Side-chain swaps in a minibinder against an SRPBCC family protein

The target was an SRPBCC family protein from Bacilli.

Target sequence: MAHTKQTIFINAPLEKVFRYTINPENWAHFYNNLASPKKIDGNGEVGTVVEAEYAIMGMHFPETIQVTECEITDTTAKWTGMMSGSFNARQSSYYVTRDSGTELSFEIESYIPDDLFGKITDRIIYERLSRNSAAHTLENIKAICESSD

Starting binder sequence: SPQRAREIDEMEKMLEFVYRAQVAYAREQGILTPEVEEEFRREKRRAFEKFKASDLTFDEFTLLN

Predicted starting complex, target first:
């Protein structure tokens, strides 16, 4: 199992960041490795199912994402998606109001069988990829949400 | 350079890992054939040659591809 946590500050209101990021129609705009969804059943709330293609370095994988948590208050929000397919992972997104902006954290747990990690270096390299992808995705969200409409 | 050689080695390992994941899933779904497996190998080879021909770091390549 591999674990990644990345955090960014976004100078935009919590509700704007939350509503933008949970909407599956927007995912291909900010997720570095996800193509436009082929099928969306739901609107990003619990029970939403998305069928999409995940891409790593030009190698393509069909994946299913299922939303299992989606909550918002005045000062916090949480969203959780379960990805299944060639790669199985849980992403939890935590949104916290900070001053006039939002602190957004991604926490990603990847469920890769130990026999697929043939060497300990494979895990280290995978965790590096996961961290970089998450950090870049957060930078994309920041740039989008801080833009004027 | 020694740094580039290390990055090439790391990229090769990462692409091999991704290839193994593709094969394992295709086998589990009952769609693995010699033709499908060869296509996965071609994708891996193409990605690796693209990386080696570039001046991108490991991190840059994974984010741009």
């Amino acid at each position: 199992m591999a674990h990644t946590k990345q955090t960014i500050f976004i100078n935009a209101p919590l509700e704007k960041v939350f509503r933008y990021t949970i909407n599956p129609e927007n995912w291909a705009h900010f997720y570095n490795n996800l193509a436009s969804p082929k099928k969306i059943d739901g609107n990003g709330e619990v029970g939403t199912v998305v069928e999409a293609e995940y891409a790593i370095m030009g190698m393509h994988f069909p994946e299913t994402i299922q939303v299992t948590e989606c909550e918002i208050t005045d000062t916090t929000a949480k969203w959780t998606g379960m990805m299944s397919g060639s790669f199985n992972a849980r992403q939890s997104s935590y949104y916290v109001t900070r001053d006039s902006g939002t602190e957004l954290s991604f926490e990603i747990e990847s469920y890769i069988p130990d026999d697929l990690f043939g060497k300990i270096t494979d895990r280290i390299i995978y965790e590096r990829l996961s961290r970089n992808s998450a950090a870049h995705t957060l930078e994309n969200i920041k740039a989008i949400c801080e833009s004027s409409d | 350079s020694p740094q580039r050689a290390r990055e090439i080695d790391e990229m090769e390992k990462m692409l091999e890992f991704v290839y193994r994941a593709q094969v394992a899933y295709a086998r589990e779904q009952g769609i693995l054939t010699p033709e499908v497996e060869e296509e996965f190998r071609r994708e891996k080879r193409r990605a690796f040659e693209k990386f080696k021909a570039s001046d991108l770091t490991f991190d840059e390549f994974t984010l741009l591809n």

All structures and outcomes described here were predicted by computation, and none was tested experimentally.

Round 1. Upon the Phe40Arg swap, the complex with the target was predicted to form about as readily as with the starting design. Phe40, in binder helix 2, had no consistent contact with the target, and the arginine only grazed target Met59 and His60. Neither side chain appeared to contribute much to the interface, and the swap was not kept.

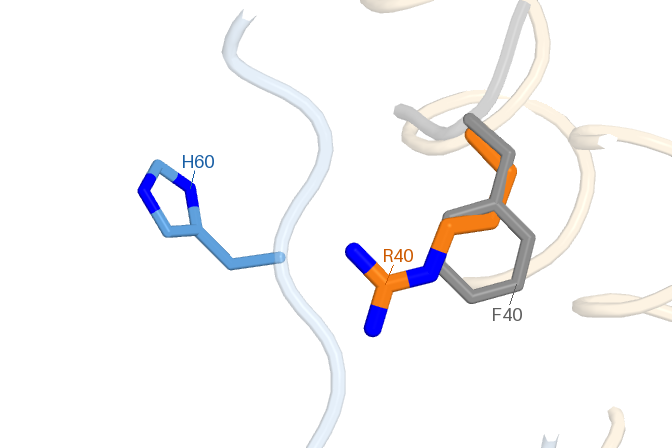
Phe40Arg near target His60, with the old side chain in gray, the new one in orange and the target in blue. In every panel, a dashed line is a polar contact in that particular model; the text counts only contacts that most of the models share.

Round 2. In this model, Gln22Ser/Asp59Leu appeared to leave the binder worse at binding the target. In binder helix 1, Gln22 had rested against target Met59 and Phe61, whereas the shorter serine reached only Phe61. In helix 3, Asp59 had formed a salt bridge with target Arg128 and a hydrogen bond with Asn132; leucine still touched Asn132 but could make neither polar interaction. Either loss could have been responsible, and both swaps were discarded.

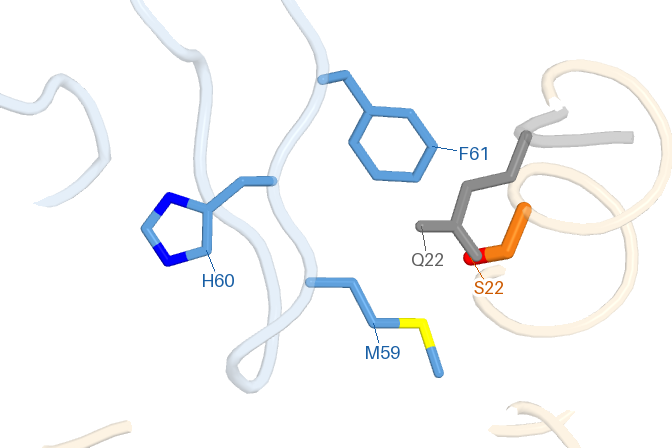
Gln22Ser beside target Met59, His60 and Phe61.

Round 3. In the Phe58Gln variant, predicted recognition of the target was about equal to that of the best design so far. The helix 3 phenylalanine had lain against target Arg128, and glutamine hydrogen-bonded to that residue instead. Other contacts were both gained and lost, mostly along binder helix 1. These exchanges may have balanced out, and Phe58 was retained.

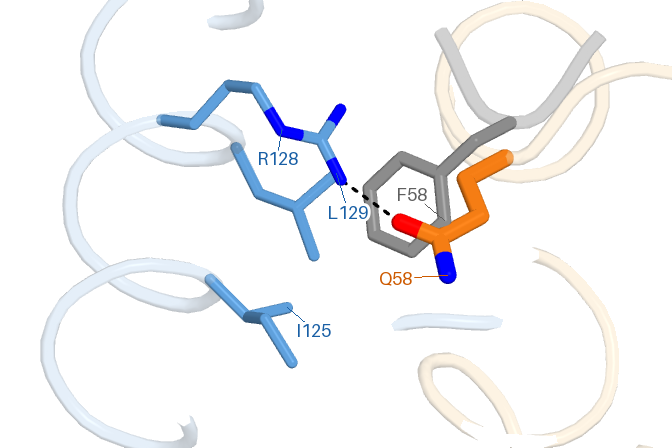
Phe58Gln with target Ile125, Arg128 and Leu129.

Round 4. Put simply, Ala24Leu was predicted to make the binder stick to the target much as before. Ala24, in helix 1, only brushed target Leu116, while the longer leucine reached target Pro113. This added nonpolar contact brought no evident advantage, and the swap was dropped.

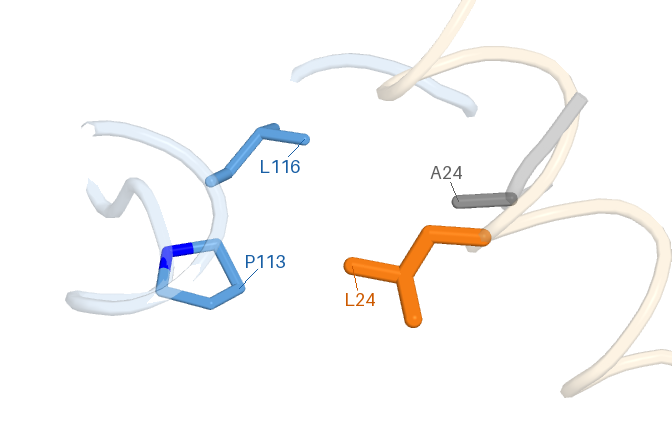
Ala24Leu near target Pro113 and Leu116.

Round 5. Upon the Tyr19Glu swap, the modelled complex formed about as readily as before. Neither residue at this helix 1 position engaged the target steadily, which probably explained the tolerance. Elsewhere, binder Glu7 gained a salt bridge with target Arg128, while binder Met14 and Thr62 lost contact with target Leu129 and Met57, respectively. Tyr19 stayed.

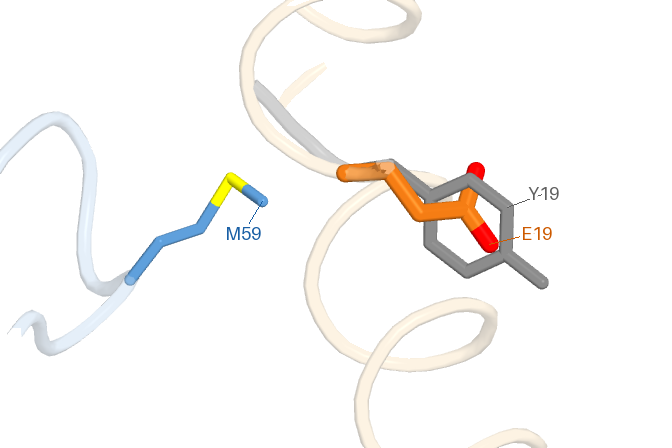
Tyr19Glu shown with target Met59.

Round 6. In this model, Ala24Ile appeared to leave the binder no better or worse at binding the target. Isoleucine turned a glancing contact with target Leu116 into full packing, and binder Ala21 also came to rest on Leu116. As in round 4, more hydrophobic bulk at position 24 added contact without a clear benefit, so the starting sequence remained the best design so far.

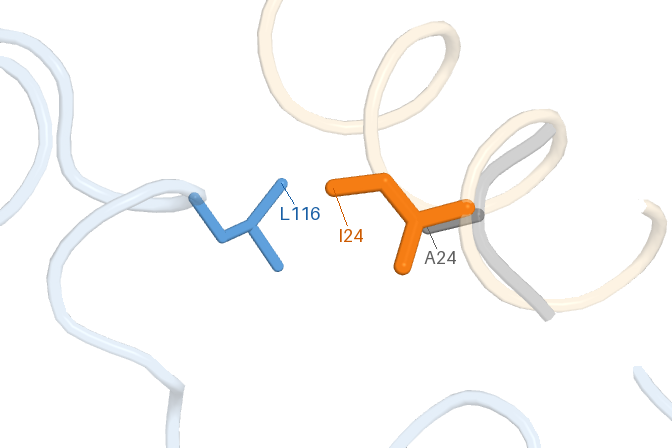
Ala24Ile beside target Leu116.

Round 7. In the Lys13Arg variant, predicted recognition of the target was improved over the best design so far. Lys13, in helix 1, had leaned on target Ile125. Arginine instead formed a salt bridge with target Asp122 and a hydrogen bond with Thr121, and lay against Lys119 despite their like charges. Its broad guanidinium group can serve several partners at once, which plausibly suited this polar patch. Binder Arg20 gave up its own salt bridge with Asp122, binder Val18 shifted from target Phe61 to Phe87, and binder Lys44 reached target Met59. The swap was carried forward.

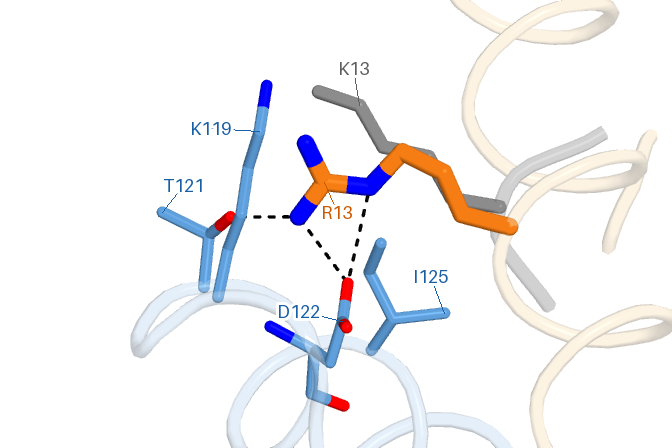
Lys13Arg with target Lys119, Thr121, Asp122 and Ile125.

Round 8. Put simply, Glu10Leu was predicted to make the binder stick less tightly. Glu10, in helix 1, had both touched target Ile125 and formed a salt bridge with Arg128. Leucine preserved only the Ile125 contact, suggesting that the charge pairing was the valuable part. Glu10 was retained.

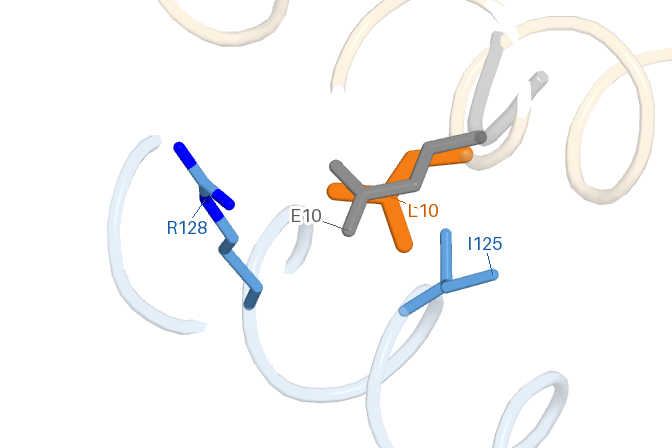
Glu10Leu beside target Ile125 and Arg128.

Round 9. Upon the Val18Leu swap, the complex was predicted to form more readily. The helix 1 valine had contacted target Met59 and Phe87, whereas leucine sat against Met59 and Phe61. Along the same helix, binder Arg13, Gln22 and Tyr25 gained contact with target Ile125, Met59 and Pro62, respectively, although Glu43 and Lys44 in helix 2 lost theirs with Met59. Leucine is longer and favors helices more than valine does, so it may have seated helix 1 better on this hydrophobic surface. It was kept.

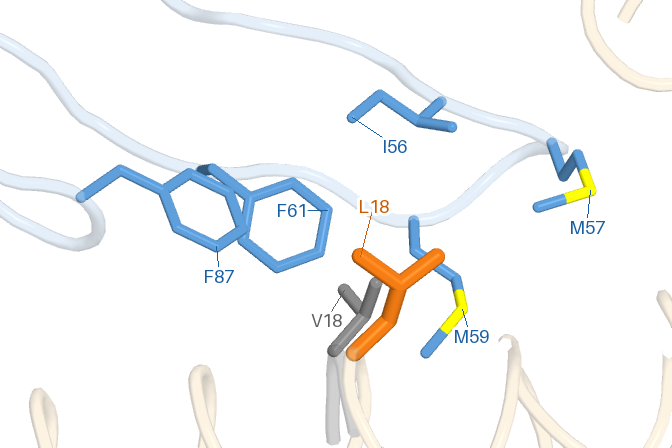
Val18Leu among target Ile56, Met57, Met59, Phe61 and Phe87.

Round 10. In this model, Met14Leu appeared to leave the binder better at binding the target. Both side chains reached from helix 1 to target Ile125 and Leu129, but leucine exchanged a contact with Tyr126 for one with Met57. Binder Arg20 also settled against target Leu116. The branched, less flexible leucine may have fitted better between the target helix and the Met57 loop. It joined Arg13 and Leu18 in the best design so far.

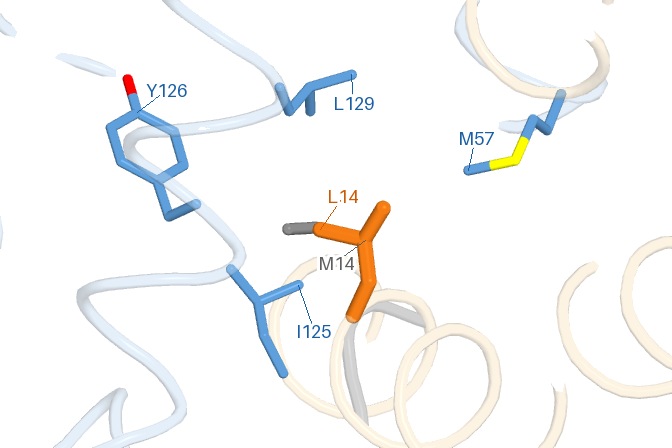
Met14Leu with target Met57, Ile125, Tyr126 and Leu129.

Round 11. In the Glu43Ala variant, computed recognition of the target roughly matched that of the best design so far. Glu43, in helix 2, merely skimmed target Gly58, Met59 and His60, and alanine made similarly faint contact with Met57, Gly58 and Met59. The carboxylate thus seemed neither to help nor to hinder much. The swap was not adopted.

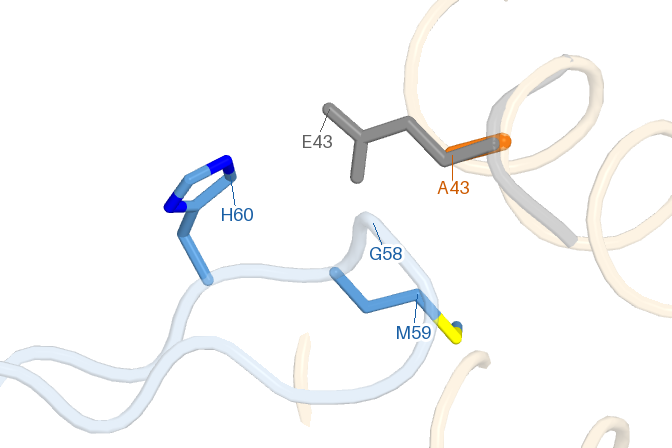
Glu43Ala near target Gly58, Met59 and His60.

Round 12. Put simply, Gln22Arg/Thr62Ile left the binder sticking about as tightly as before in the prediction. Arginine reproduced the contacts of Gln22, lying along target Met59 and Phe61 and hydrogen-bonding to the His60 backbone. In helix 3, isoleucine kept the contact of Thr62 with target Leu129 but not that with Met57. Binder Leu18 gained target Phe87, while binder Leu14 and Leu63 parted from target Met57 and Asn132, respectively. Neither swap was carried forward.

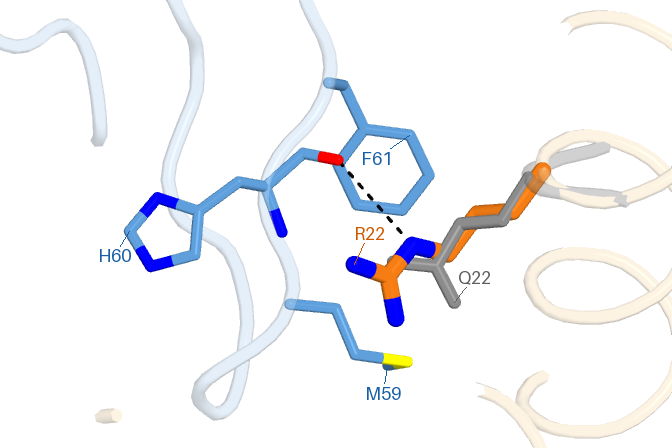
Gln22Arg beside target Met59, His60 and Phe61.

Round 13. Upon the Gln22Asn swap, the modelled complex formed less readily. Asparagine, one methylene shorter, still touched target Phe61 but lost both the Met59 contact and the hydrogen bond to the His60 backbone. New contacts from binder Leu18 to target Phe87 and from binder Arg20 to the target Leu116 backbone did not compensate. Reach therefore seemed to matter at position 22, consistent with the serine and arginine variants, although each of those carried a second swap. Gln22 stayed.

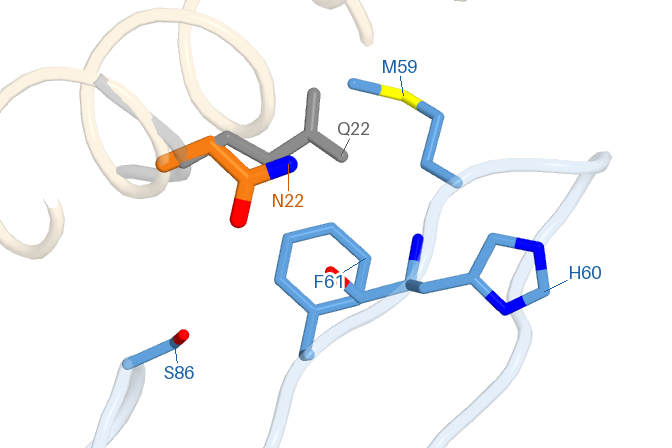
Gln22Asn with target Met59, His60, Phe61 and Ser86.

Round 14. In this model, Ala47Leu appeared to leave the binder far worse at binding the target. The helix 2 alanine had only grazed target Met57, and leucine did little more with Met57 and Met59. Binder Leu18 gained target Ile56, and binder Leu63 lost target Asn132. These modest changes did not explain so large a decline, though the bulkier residue may have disturbed the packing of the binder's own helices. Ala47 was retained.

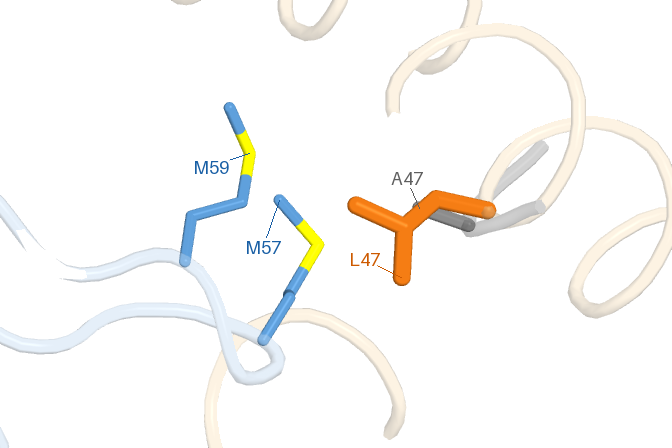
Ala47Leu near target Met57 and Met59.

Round 15. In the Glu43Val/Phe61Met variant, predicted recognition of the target was improved over the best design so far. Valine nestled against target Gly58 and Met59, which glutamate had only skimmed, while methionine in helix 3 kept the contact of binder Phe61 with target Met57. Binder Leu15 and Lys44 also met target Met59, and binder Thr62 gained a backbone hydrogen bond to target Asn33. In exchange, binder Thr62 and Asn65 left target Met57, and binder Leu63 left Asn132. Closer nonpolar packing around Met59 may have helped, but neither swap was examined alone. Both were carried forward.

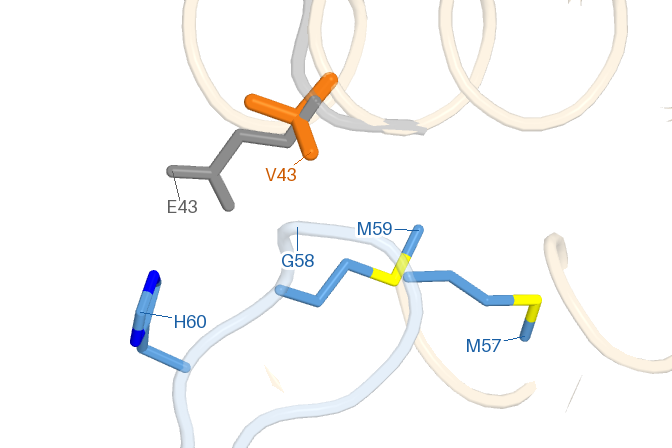
Glu43Val with target Met57, Gly58, Met59 and His60.

Round 16. Put simply, Tyr25Gln was predicted to leave the binder sticking much as before. The helix 1 tyrosine had spread across target Pro62, Gly85 and Ser86; glutamine touched only Ser86 but hydrogen-bonded to its backbone, perhaps making up for the missing ring. The salt bridge from binder Arg13 to target Asp122 also lapsed without evident cost, as did the contacts of binder Leu14 with target Leu129 and binder Lys44 with target Met59. Tyr25 was retained.

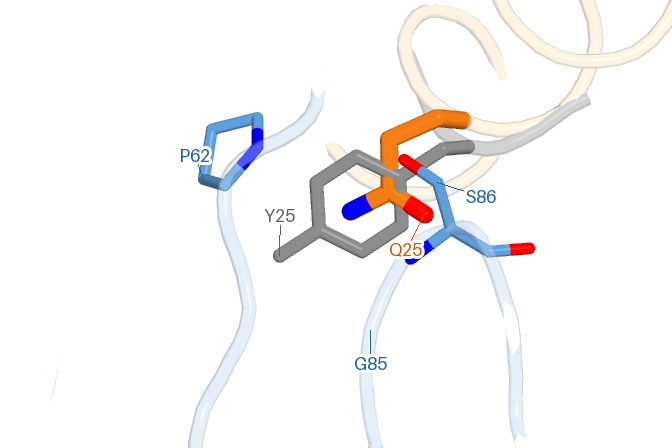
Tyr25Gln beside target Pro62, Gly85 and Ser86.

Round 17. Upon the Asn65Ser swap, the complex was predicted to form about as readily as before. At the binder's C terminus, serine lost a hydrogen bond with target Asn33 but kept the one with Gly58, which joined the two backbones and so probably needed no particular side chain. Binder Arg20 gained a hydrogen bond to the target Leu116 backbone. The swap was not kept.

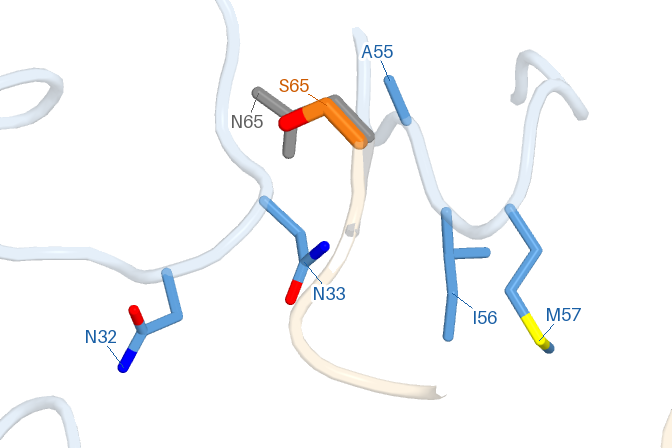
Asn65Ser with target Asn32, Asn33, Ala55, Ile56 and Met57.

The best design overall was that of round 15, which differed from the start by Lys13Arg/Met14Leu/Val18Leu/Glu43Val/Phe61Met. It was predicted to bind far better than the starting design, and its interface was modelled with confidence.

Final binder sequence: SPQRAREIDEMERLLEFLYRAQVAYAREQGILTPEVEEEFRRVKRRAFEKFKASDLTFDEMTLLN

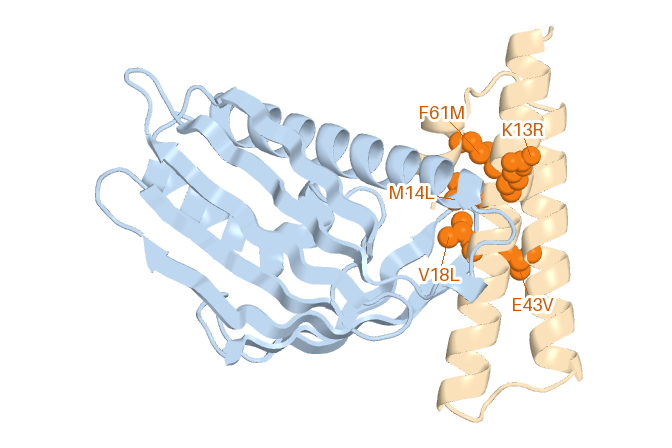
The whole final complex, with the target in pale blue, the binder in pale orange and the side chains that differ from the start as orange spheres.

Taken together, the predictions favored a hydrophobic face on binder helix 1. Leucines at positions 14 and 18 met target Ile125, Leu129, Met59 and Phe61. Around them, binder Met11 and Leu15 covered target Met57, and binder Phe17 sat among target Phe87, Ile112, Leu116, Phe117 and Tyr126, although these binder positions were never varied. Binder Val43 and Met61, favored as a pair, supplied further nonpolar contact with the target loop from Met57 to Met59.

Around this core, the predictions favored an acidic residue at binder position 10 facing target Arg128, arginine at 13 near target Thr121 and Asp122, and a polar side chain at 22 long enough to reach target Met59 and the His60 backbone. Binder Asp59, paired with target Arg128 and Asn132, also seemed worth keeping, though it was never changed alone. Binder positions 19, 24, 25, 40, 58 and 65 tolerated the swaps tried without gaining from them. The changes to avoid, by these predictions, were trading the charge at position 10 for a nonpolar side chain, shortening the side chain at 22 and, above all, replacing the small Ala47 with a residue as bulky as leucine.